# Designing a nanobody against YhjQ

The target is the cysteine-rich protein YhjQ from an unclassified Variovorax: MQDAIKACLDCHSMCLRMAMGYCLERGGRHVEQKHLRLMLNCAELCQTSANFMLSDSPLHGRVCLICAEACEACAKSCEQVGDMRECVEECQRCAKSCRTMT

The starting nanobody, numbered sequentially along its chain, is: QVQLQESGGGLVQAGGSLRLSCAVSGITFSTIWMYWYRQAPGKQRELVAIIDTDGDPAYADSAKGRFTISRDNTKNTVYLQMDNLKPEDTAVYYCNAKDGYEDYWGQGTQVTVSS

In silico complex, binder last:
Amino acid sequence: MQDAIKACLDCHSMCLRMAMGYCLERGGRHVEQKHLRLMLNCAELCQTSANFMLSDSPLHGRVCLICAEACEACAKSCEQVGDMRECVEECQRCAKSCRTMT
Amino acid sequence: QVQLQESGGGLVQAGGSLRLSCAVSGITFSTIWMYWYRQAPGKQRELVAIIDTDGDPAYADSAKGRFTISRDNTKNTVYLQMDNLKPEDTAVYYCNAKDGYEDYWGQGTQVTVSS
Repeated sequence: MQDAIKACLDCHSMCLRMAMGYCLERGGRHVEQKHLRLMLNCAELCQTSANFMLSDSPLHGRVCLICAEACEACAKSCEQVGDMRECVEECQRCAKSCRTMT
Repeated sequence: QVQLQESGGGLVQAGGSLRLSCAVSGITFSTIWMYWYRQAPGKQRELVAIIDTDGDPAYADSAKGRFTISRDNTKNTVYLQMDNLKPEDTAVYYCNAKDGYEDYWGQGTQVTVSS
């Protein structure tokens, strides 16, 4: 559980910082609506998932599955737009941690 | 159209091994994550293993140390090597691919482990 919490908090920070900083500075494909939405959705779900795990919510398992879906989609989008390797790796780690925590 | 076809299932004695394969077509295999799930009669489908686009795996607790997921991007195929099989591993095994929010499933292959 603690490893999944850390993965979610790290992924939250990475996605939000990259979306609002790096992606906006790069422009072009990095600011396409679909890409930015995936980044922001992933960031929000990662923080929420971490909070549910920290509070020992009985809903944390279901929230983590939705978070994993968002991270998987975000990782794919980051791969497609390119030059986002660190975000891809963090999203991959978070998604795998969330799905294997069951 | 995306197609996933599992093979390699069958009957095996406890302690034995099987290697499942899943051939993928209709999608760019190197860009998708691959998953193995299983479902025993009367039970919910459960995750067994994950492999991401970089070839890095993760395993459910029930699979750790006994099962190995791998992929061959030149053959568009994902594998599940299952060692030291137990009767509780008896299930239909499904490969699954996710492409963004798109979700694709094979028809499954039966694995039966006799005591």

All structures and binding outcomes here are computed predictions, and none has been measured.

## The loops around target Lys76 and Gln92

Q: Does the nanobody gain or lose affinity with Thr31Glu and Asp99Asn? Its Thr31 hydrogen-bonds to target Lys76, and its Asp99 forms a salt bridge with the same lysine.

A: Predicted affinity falls sharply, so the starting design remains the template on which trials are built. Glu31 only grazes the lysine, Asn99 replaces the salt bridge with a hydrogen bond, and binder Asp54 loses its bond to target Gln92. Neither substitution can be blamed alone.

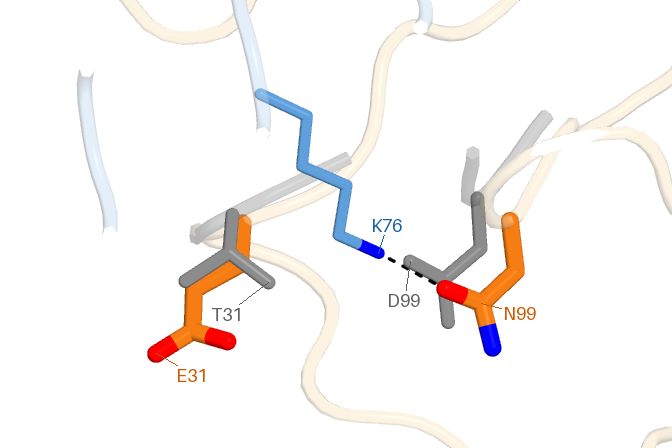
Thr31Glu and Asp99Asn beside target Lys76, with old side chains gray, new ones orange and target residues blue. In every panel, a dashed line is a polar contact in that particular model; a bond that most other predictions lack is treated as absent in the text.

Q: Should we expect Thr53Arg, Lys98Arg and Glu102Asp to boost binding? Thr53 hydrogen-bonds to target Glu79 and Gln92, Lys98 sits near target Arg99, and Glu102 makes no lasting contact.

A: No, expect a decline. Arg53 and Arg98 form salt bridges with target Glu79 and Glu72 respectively, attractive contacts that do not explain the result.

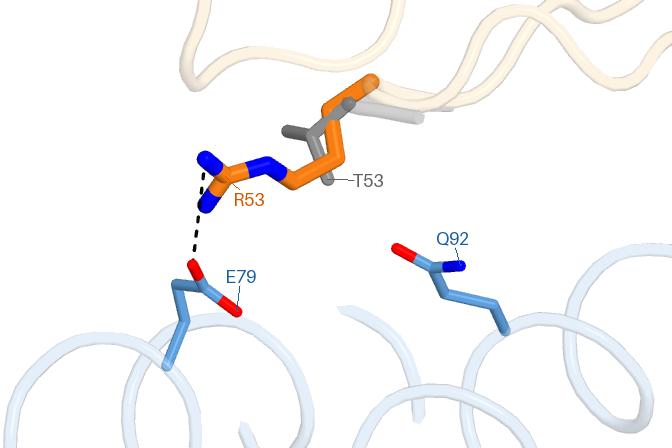
Thr53Arg with target Glu79 and Gln92.

Q: How do Asp54Glu, Asp99Ser and Gly100Pro affect recognition? The aspartates pair with target Arg85 and Lys76 respectively, while Gly100 brushes target Ala73 and Lys76.

A: Predicted recognition suffers badly, and no reliable binding pose emerges. Disturbed charge pairs or a proline-stiffened CDR3 could be responsible.

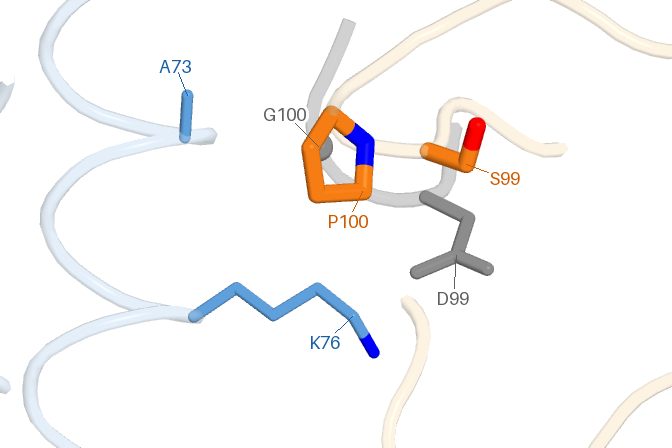
Gly100Pro and Asp99Ser overlaid on the template's pose, near target Ala73 and Lys76.

Q: Is affinity gained or lost with Asp52Glu and Asp99Ser? Asp52 in CDR2 rests against target Gln92 and pairs with target Lys96, as Asp99 does with target Lys76.

A: A large loss is predicted, with the nanobody's placement uncertain. Glutamate keeps the charge, but its extra carbon may spoil the fit.

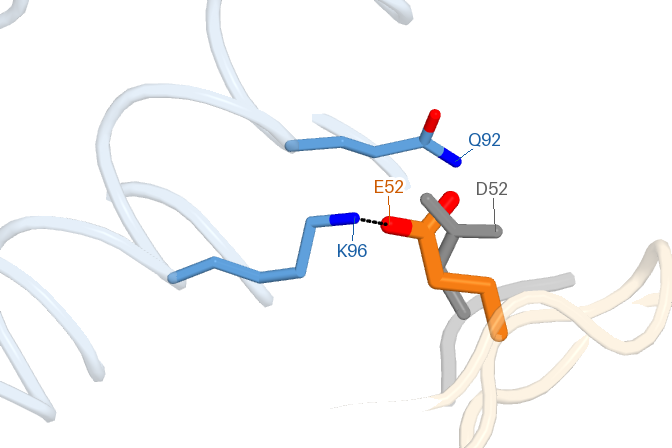
Asp52Glu with target Gln92 and Lys96.

Q: Are Thr53Phe, Lys98Arg and Tyr101Phe likely to boost binding? Thr53 bonds to target Glu79 and Gln92, Lys98 faces the like charge of target Arg99, and Tyr101 lies against target Leu38 and Ala73.

A: Yes, a boost is predicted, and this variant becomes the template. Phe53 spreads across target Ala75, Lys76, Glu79, Val88 and Gln92, Arg98 pairs with target Glu69 and Glu72, and Phe101 keeps the tyrosine's contacts. The ring at 53 plausibly suits the nonpolar residues and the carbon stems of their polar neighbours, although the three substitutions cannot be separated.

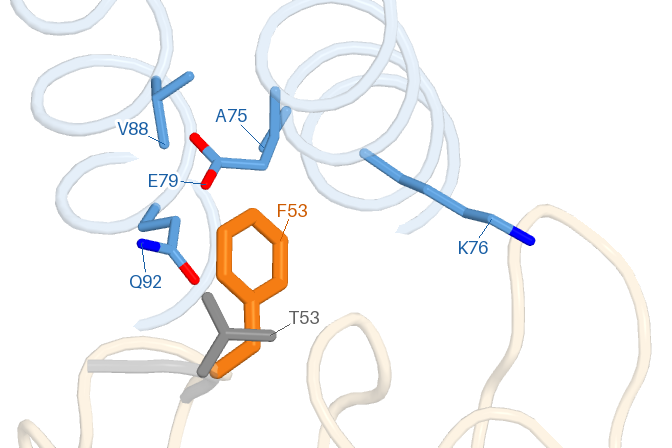
Thr53Phe among target Ala75, Lys76, Glu79, Val88 and Gln92.

## The surface from target Glu72 across to Lys96

Q: What do Tyr35Phe, Asp52Arg and Asp54Glu do to recognition? Tyr35 hydrogen-bonds to target Glu72 and Arg99, and the aspartates pair with target Lys96 and Arg85.

A: Modelled recognition is far poorer, with no convincing complex. One likely problem is that Arg52 puts a positive charge where an acid met the target's lysine.

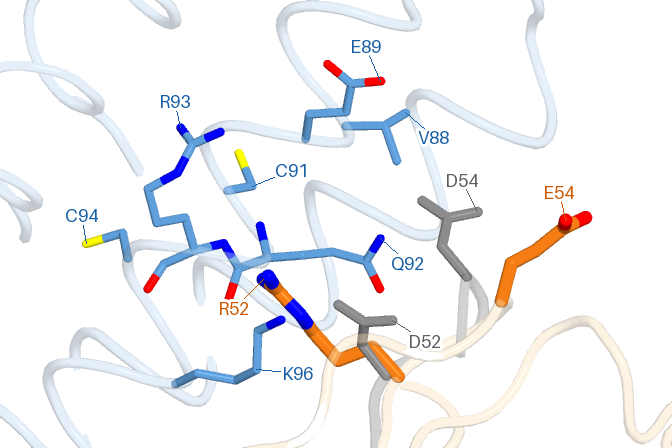
Asp54Glu and Asp52Arg overlaid on the template's pose, near target Val88, Gln92 and Lys96.

Q: Does affinity rise or fall with Tyr35Val, Phe53Val and Phe101Tyr? The existing rings touch, respectively, target Arg99, the patch around target Val88, and target Leu38 and Ala73.

A: It is predicted to fall steeply. Val35 has no stable contact and Val53 scarcely reaches target Gln92, while Tyr101 leaves target Leu38 and bonds to target Gln80. The valines are probably too short to replace the rings.

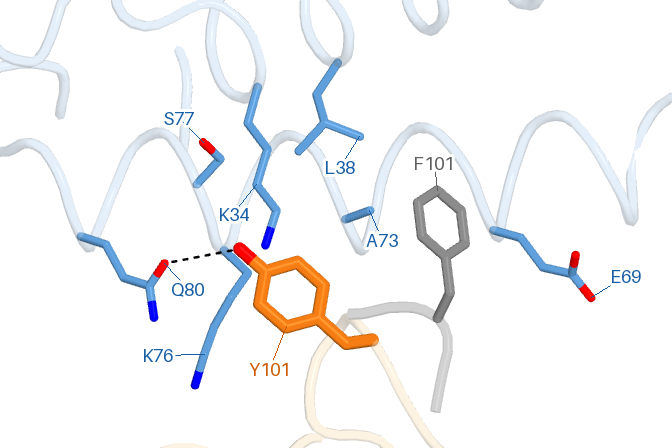
Phe101Tyr with target Leu38, Ala73, Lys76 and Gln80.

Q: Should Pro57Thr, Asp99Gln and Gly100Arg strengthen binding? Pro57 skims target Lys96, Asp99 pairs with target Lys76, and Gly100 lightly touches target Ala73 and Lys76.

A: No, expect a steep decline. No pose is dependable, but removing an acid and adding an arginine near target Lys76 could create repulsion.

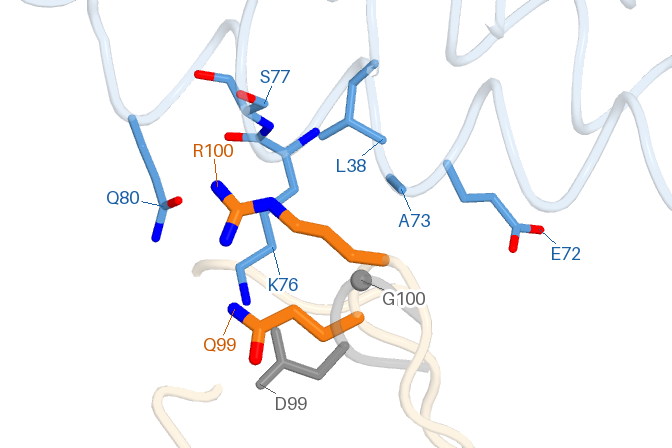
Gly100Arg and Asp99Gln overlaid on the template's pose, near target Ala73 and Lys76.

Q: How does recognition respond to Ile50Glu, Asp56Tyr and Tyr59Ser, all in CDR2? Ile50 leans on target Lys96 and Arg99, Asp56 shares a backbone hydrogen bond with that lysine, and Tyr59 grazes target Thr100.

A: It suffers greatly in the prediction, which settles on no clear pose. Isoleucine may cover the target's long side chains better than glutamate, despite their positive charges.

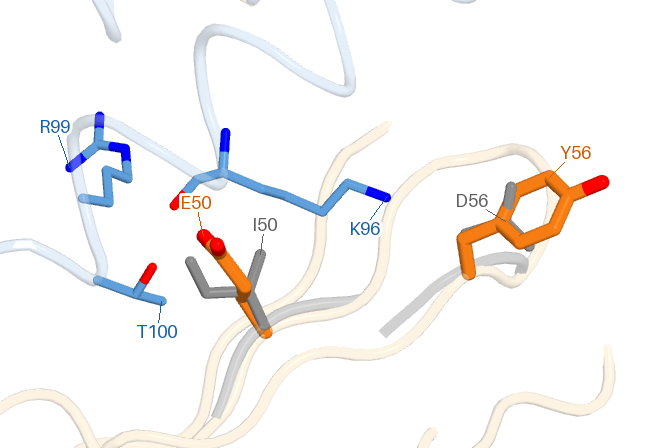
Ile50Glu and Asp56Tyr overlaid on the template's pose, near target Lys96, Arg99 and Thr100.

## Contacts near target Lys76 and Thr100

Q: Do Met34Ala and Asp99Asn add affinity or cost it? Met34 in CDR1 has no regular target partner, and Asp99 forms the salt bridge to target Lys76.

A: They add predicted affinity, and both enter the template. Asn99 hydrogen-bonds to the lysine, Ala34 still has no partner, and binder Trp33 and Phe53 lose hydrogen bonds to target Gln92. These contacts do not explain the gain, but the charge at binder position 99 appears dispensable here.

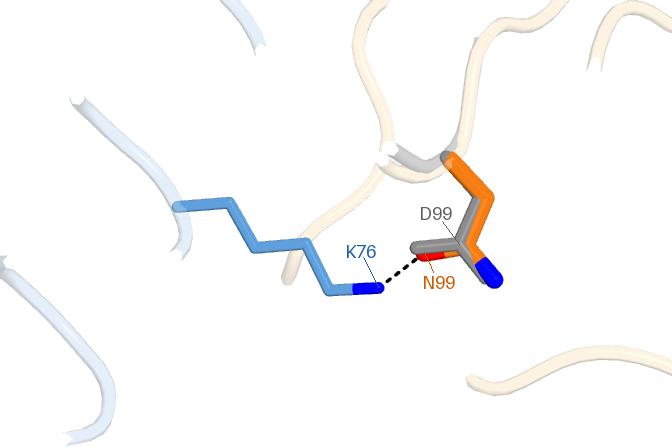
Asp99Asn with target Lys76.

Q: Can we expect a boost from Thr31Asp and Tyr59Gln? Thr31 now rests on target Lys76, while Tyr59 just reaches target Thr100.

A: No, expect essentially no change, so the template stays. Asp31 makes no consistent contact and Gln59 remains marginal, suggesting that neither old side chain contributes much.

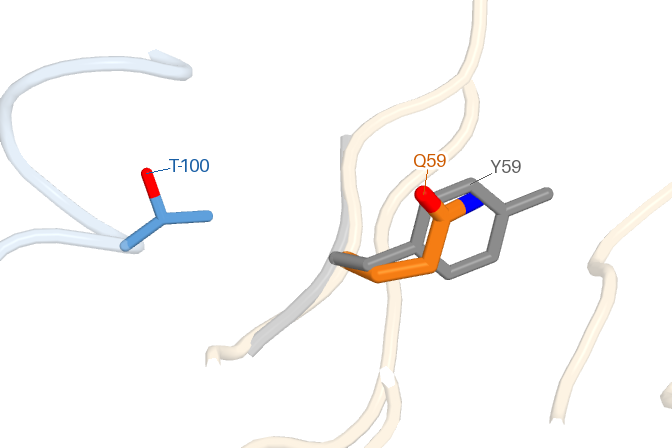
Tyr59Gln with target Thr100.

## CDR2 and its neighbours

Q: What happens to recognition with Ile50Leu and Asp54Pro? Ile50 touches target Lys96 and Arg99, and Asp54 engages target Arg85 and Gln92.

A: Computed recognition worsens greatly. Leu50 keeps both partners, but Pro54 merely rests on the glutamine, and binder Phe53 slips off target Ala75 and Lys76. Losing the aspartate's salt bridge and hydrogen bond seems the likelier cause.

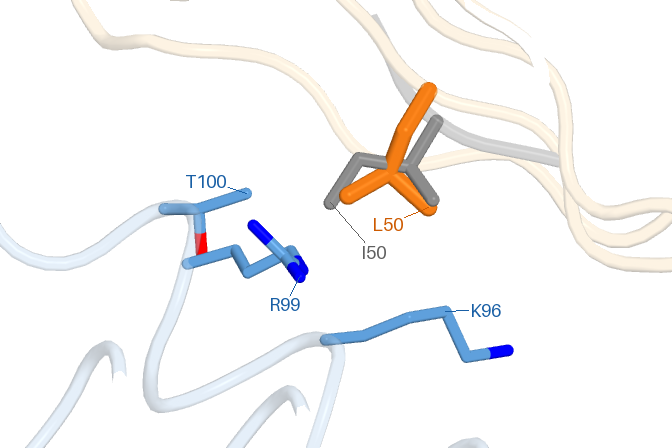
Ile50Leu with target Lys96, Arg99 and Thr100.

Q: Do Phe53Pro, Asn99Gln and Phe101Tyr raise or lower affinity? Phe53 covers the target's Val88 patch, Asn99 bonds to target Lys76, and Phe101 touches target Leu38 and Ala73.

A: They lower predicted affinity sharply, leaving no trustworthy pose. Proline probably cannot cover the same patch and may also bend CDR2.

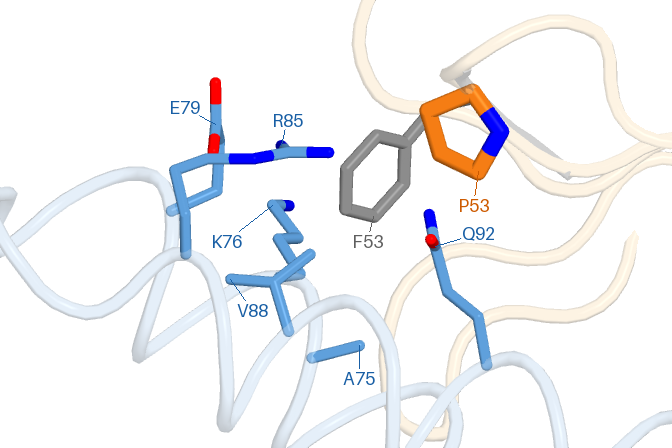
Phe53Pro overlaid on the template's pose, near target Ala75, Glu79, Val88 and Gln92.

Q: Should Asp52Glu and Tyr59Asn improve binding? Asp52 pairs with target Lys96, whereas Tyr59 hardly meets target Thr100.

A: No, expect a large decline, with the complex unresolved. Both trials containing Glu52 fare badly, hinting that length matters here, though neither tests it alone.

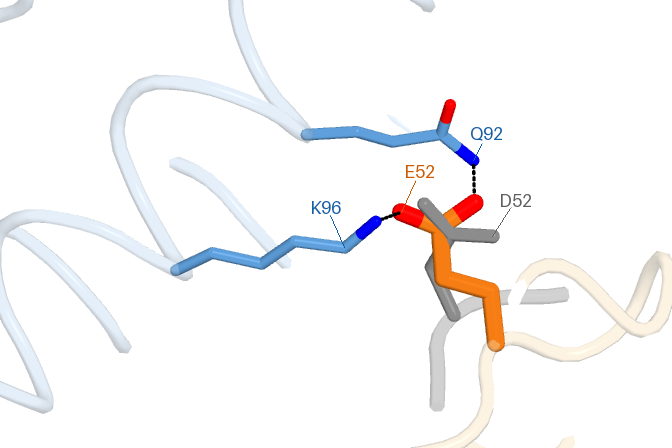
Asp52Glu beside target Gln92 and Lys96.

## CDR1 and the region around target Glu72

Q: How do Thr31Glu and Tyr35Phe change recognition? Thr31 touches target Lys76, while Tyr35 hydrogen-bonds to target Glu72 and lies against target Arg99.

A: Predicted recognition improves, and the template takes both. Glu31 forms a salt bridge with the lysine, and Phe35 stays against the arginine without the hydroxyl's bond. Glutamate may supply reach that Asp31 lacks. Yet Glu31 with Asn99 fares badly in the first trial, so its value seems to depend on the surrounding residues.

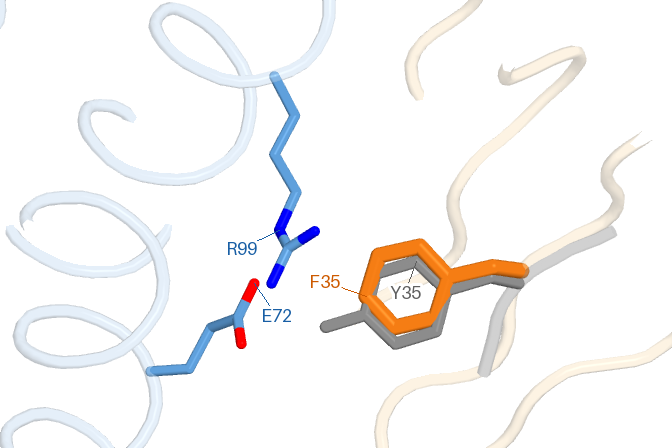
Tyr35Phe with target Glu72 and Arg99.

Q: Is affinity gained or lost with Phe53Tyr and Arg98Pro? Phe53 sits on the target's Val88 patch, and Arg98 touches target Glu69 and pairs with target Glu72.

A: A heavy loss is predicted, with no credible pose. Proline cannot make that salt bridge and may distort CDR3, so the tyrosine's own effect is unclear.

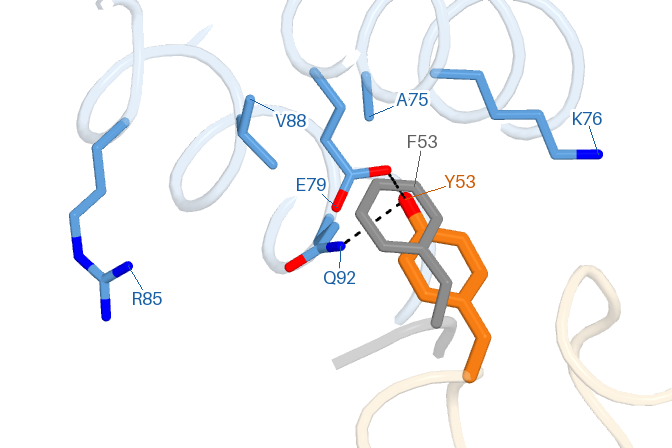
Phe53Tyr with target Ala75, Glu79, Val88 and Gln92.

Q: Would Phe35Ile and Ala58Pro boost binding? Phe35 rests on target Arg99, and Ala58 on target Lys96.

A: No, expect much weaker binding. The placement is uncertain, but losing the flat ring or constraining the CDR2 backbone could each disrupt packing.

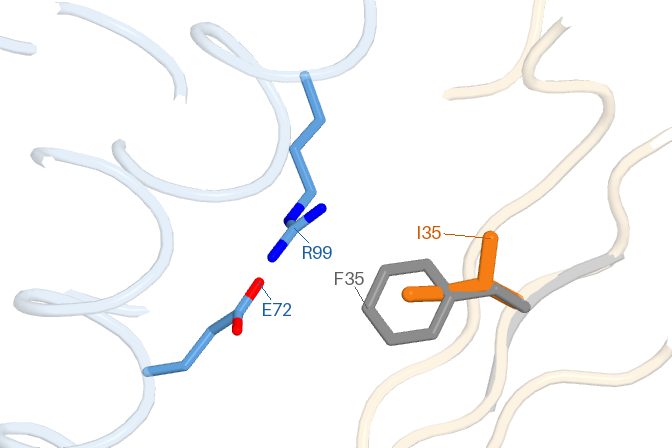
Phe35Ile overlaid on the template's pose, near target Glu72 and Arg99.

Q: How is recognition affected by Trp33Ile and Phe53Ser? Trp33 spans target Glu72, Gln92, Ala95 and Lys96, next to the patch under binder Phe53.

A: Modelled recognition suffers. Ile33 retains only target Glu72, and Ser53 offers just a hydrogen bond to target Gln92. The smaller side chains probably bury too little surface.

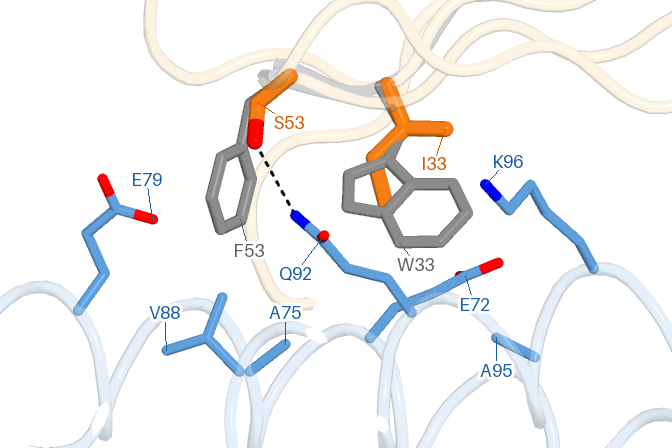
Phe53Ser and Trp33Ile with target Glu72, Val88, Gln92 and Ala95.

Q: Does the nanobody gain or lose affinity with Trp33Arg and Asn99Gln? Trp33 stretches from target Glu72 to Lys96, and Asn99 bonds to target Lys76.

A: It is predicted to lose a great deal, and finds no dependable pose. Arginine lacks tryptophan's broad ring and may be repelled by target Lys96 and Arg99. Gln99, present only in poor variants, could also contribute.

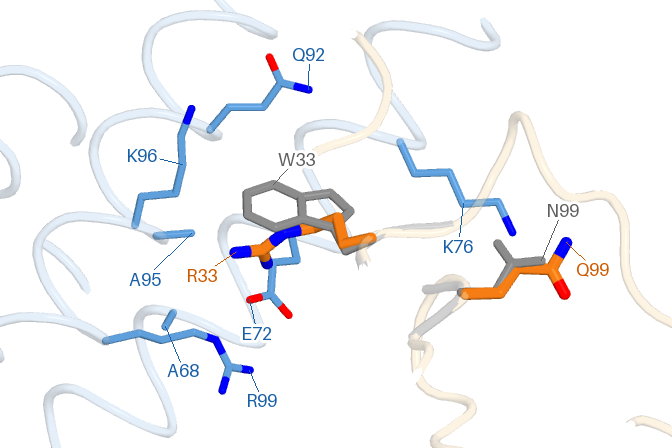
Trp33Arg and Asn99Gln overlaid on the template's pose, near target Glu72, Lys76 and Lys96.

## The whole interface

The best design carries Thr31Glu, Met34Ala, Tyr35Phe, Thr53Phe, Lys98Arg, Asp99Asn and Tyr101Phe. It is predicted to bind far better than the starting nanobody, with a confidently modelled interface.

Its sequence is: QVQLQESGGGLVQAGGSLRLSCAVSGITFSEIWAFWYRQAPGKQRELVAIIDFDGDPAYADSAKGRFTISRDNTKNTVYLQMDNLKPEDTAVYYCNARNGFEDYWGQGTQVTVSS

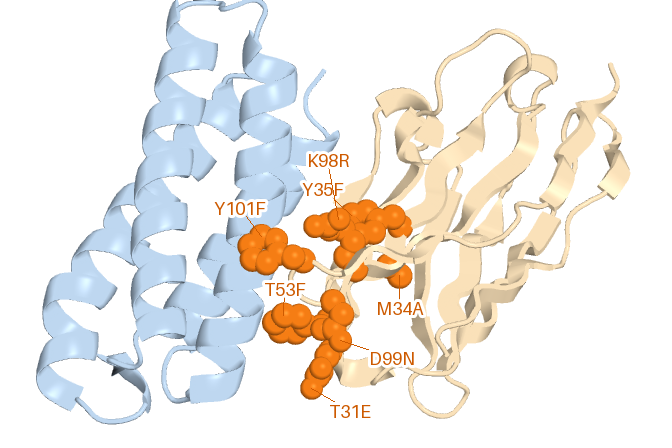
The final complex, with the target pale blue, the binder pale orange and side chains that differ from the start as orange spheres.

Against these helices, the predictions favor broad aromatic side chains. Binder Trp33 and Phe53 cover the surface around target Gln92, Phe35 lies on target Arg99, and Phe101 meets target Leu38 and Ala73. Binder Leu47, Ile50 and Ala58 add nonpolar packing along the stretch from target Lys96 to Thr100.

Around that packing, they favor charges with suitable reach: binder Glu31, Asp52 and Asp54 opposite target Lys76, Lys96 and Arg85 respectively, and binder Arg98 opposite target Glu72. A neutral asparagine suffices at binder position 99 in this setting.

The predictions disfavor variants that shrink the binder's rings at 33, 35 or 53, lengthen or replace its aspartates at 52 and 54, or introduce proline into CDR2 or CDR3. Because every trial combines substitutions, these preferences describe combinations more securely than single residues.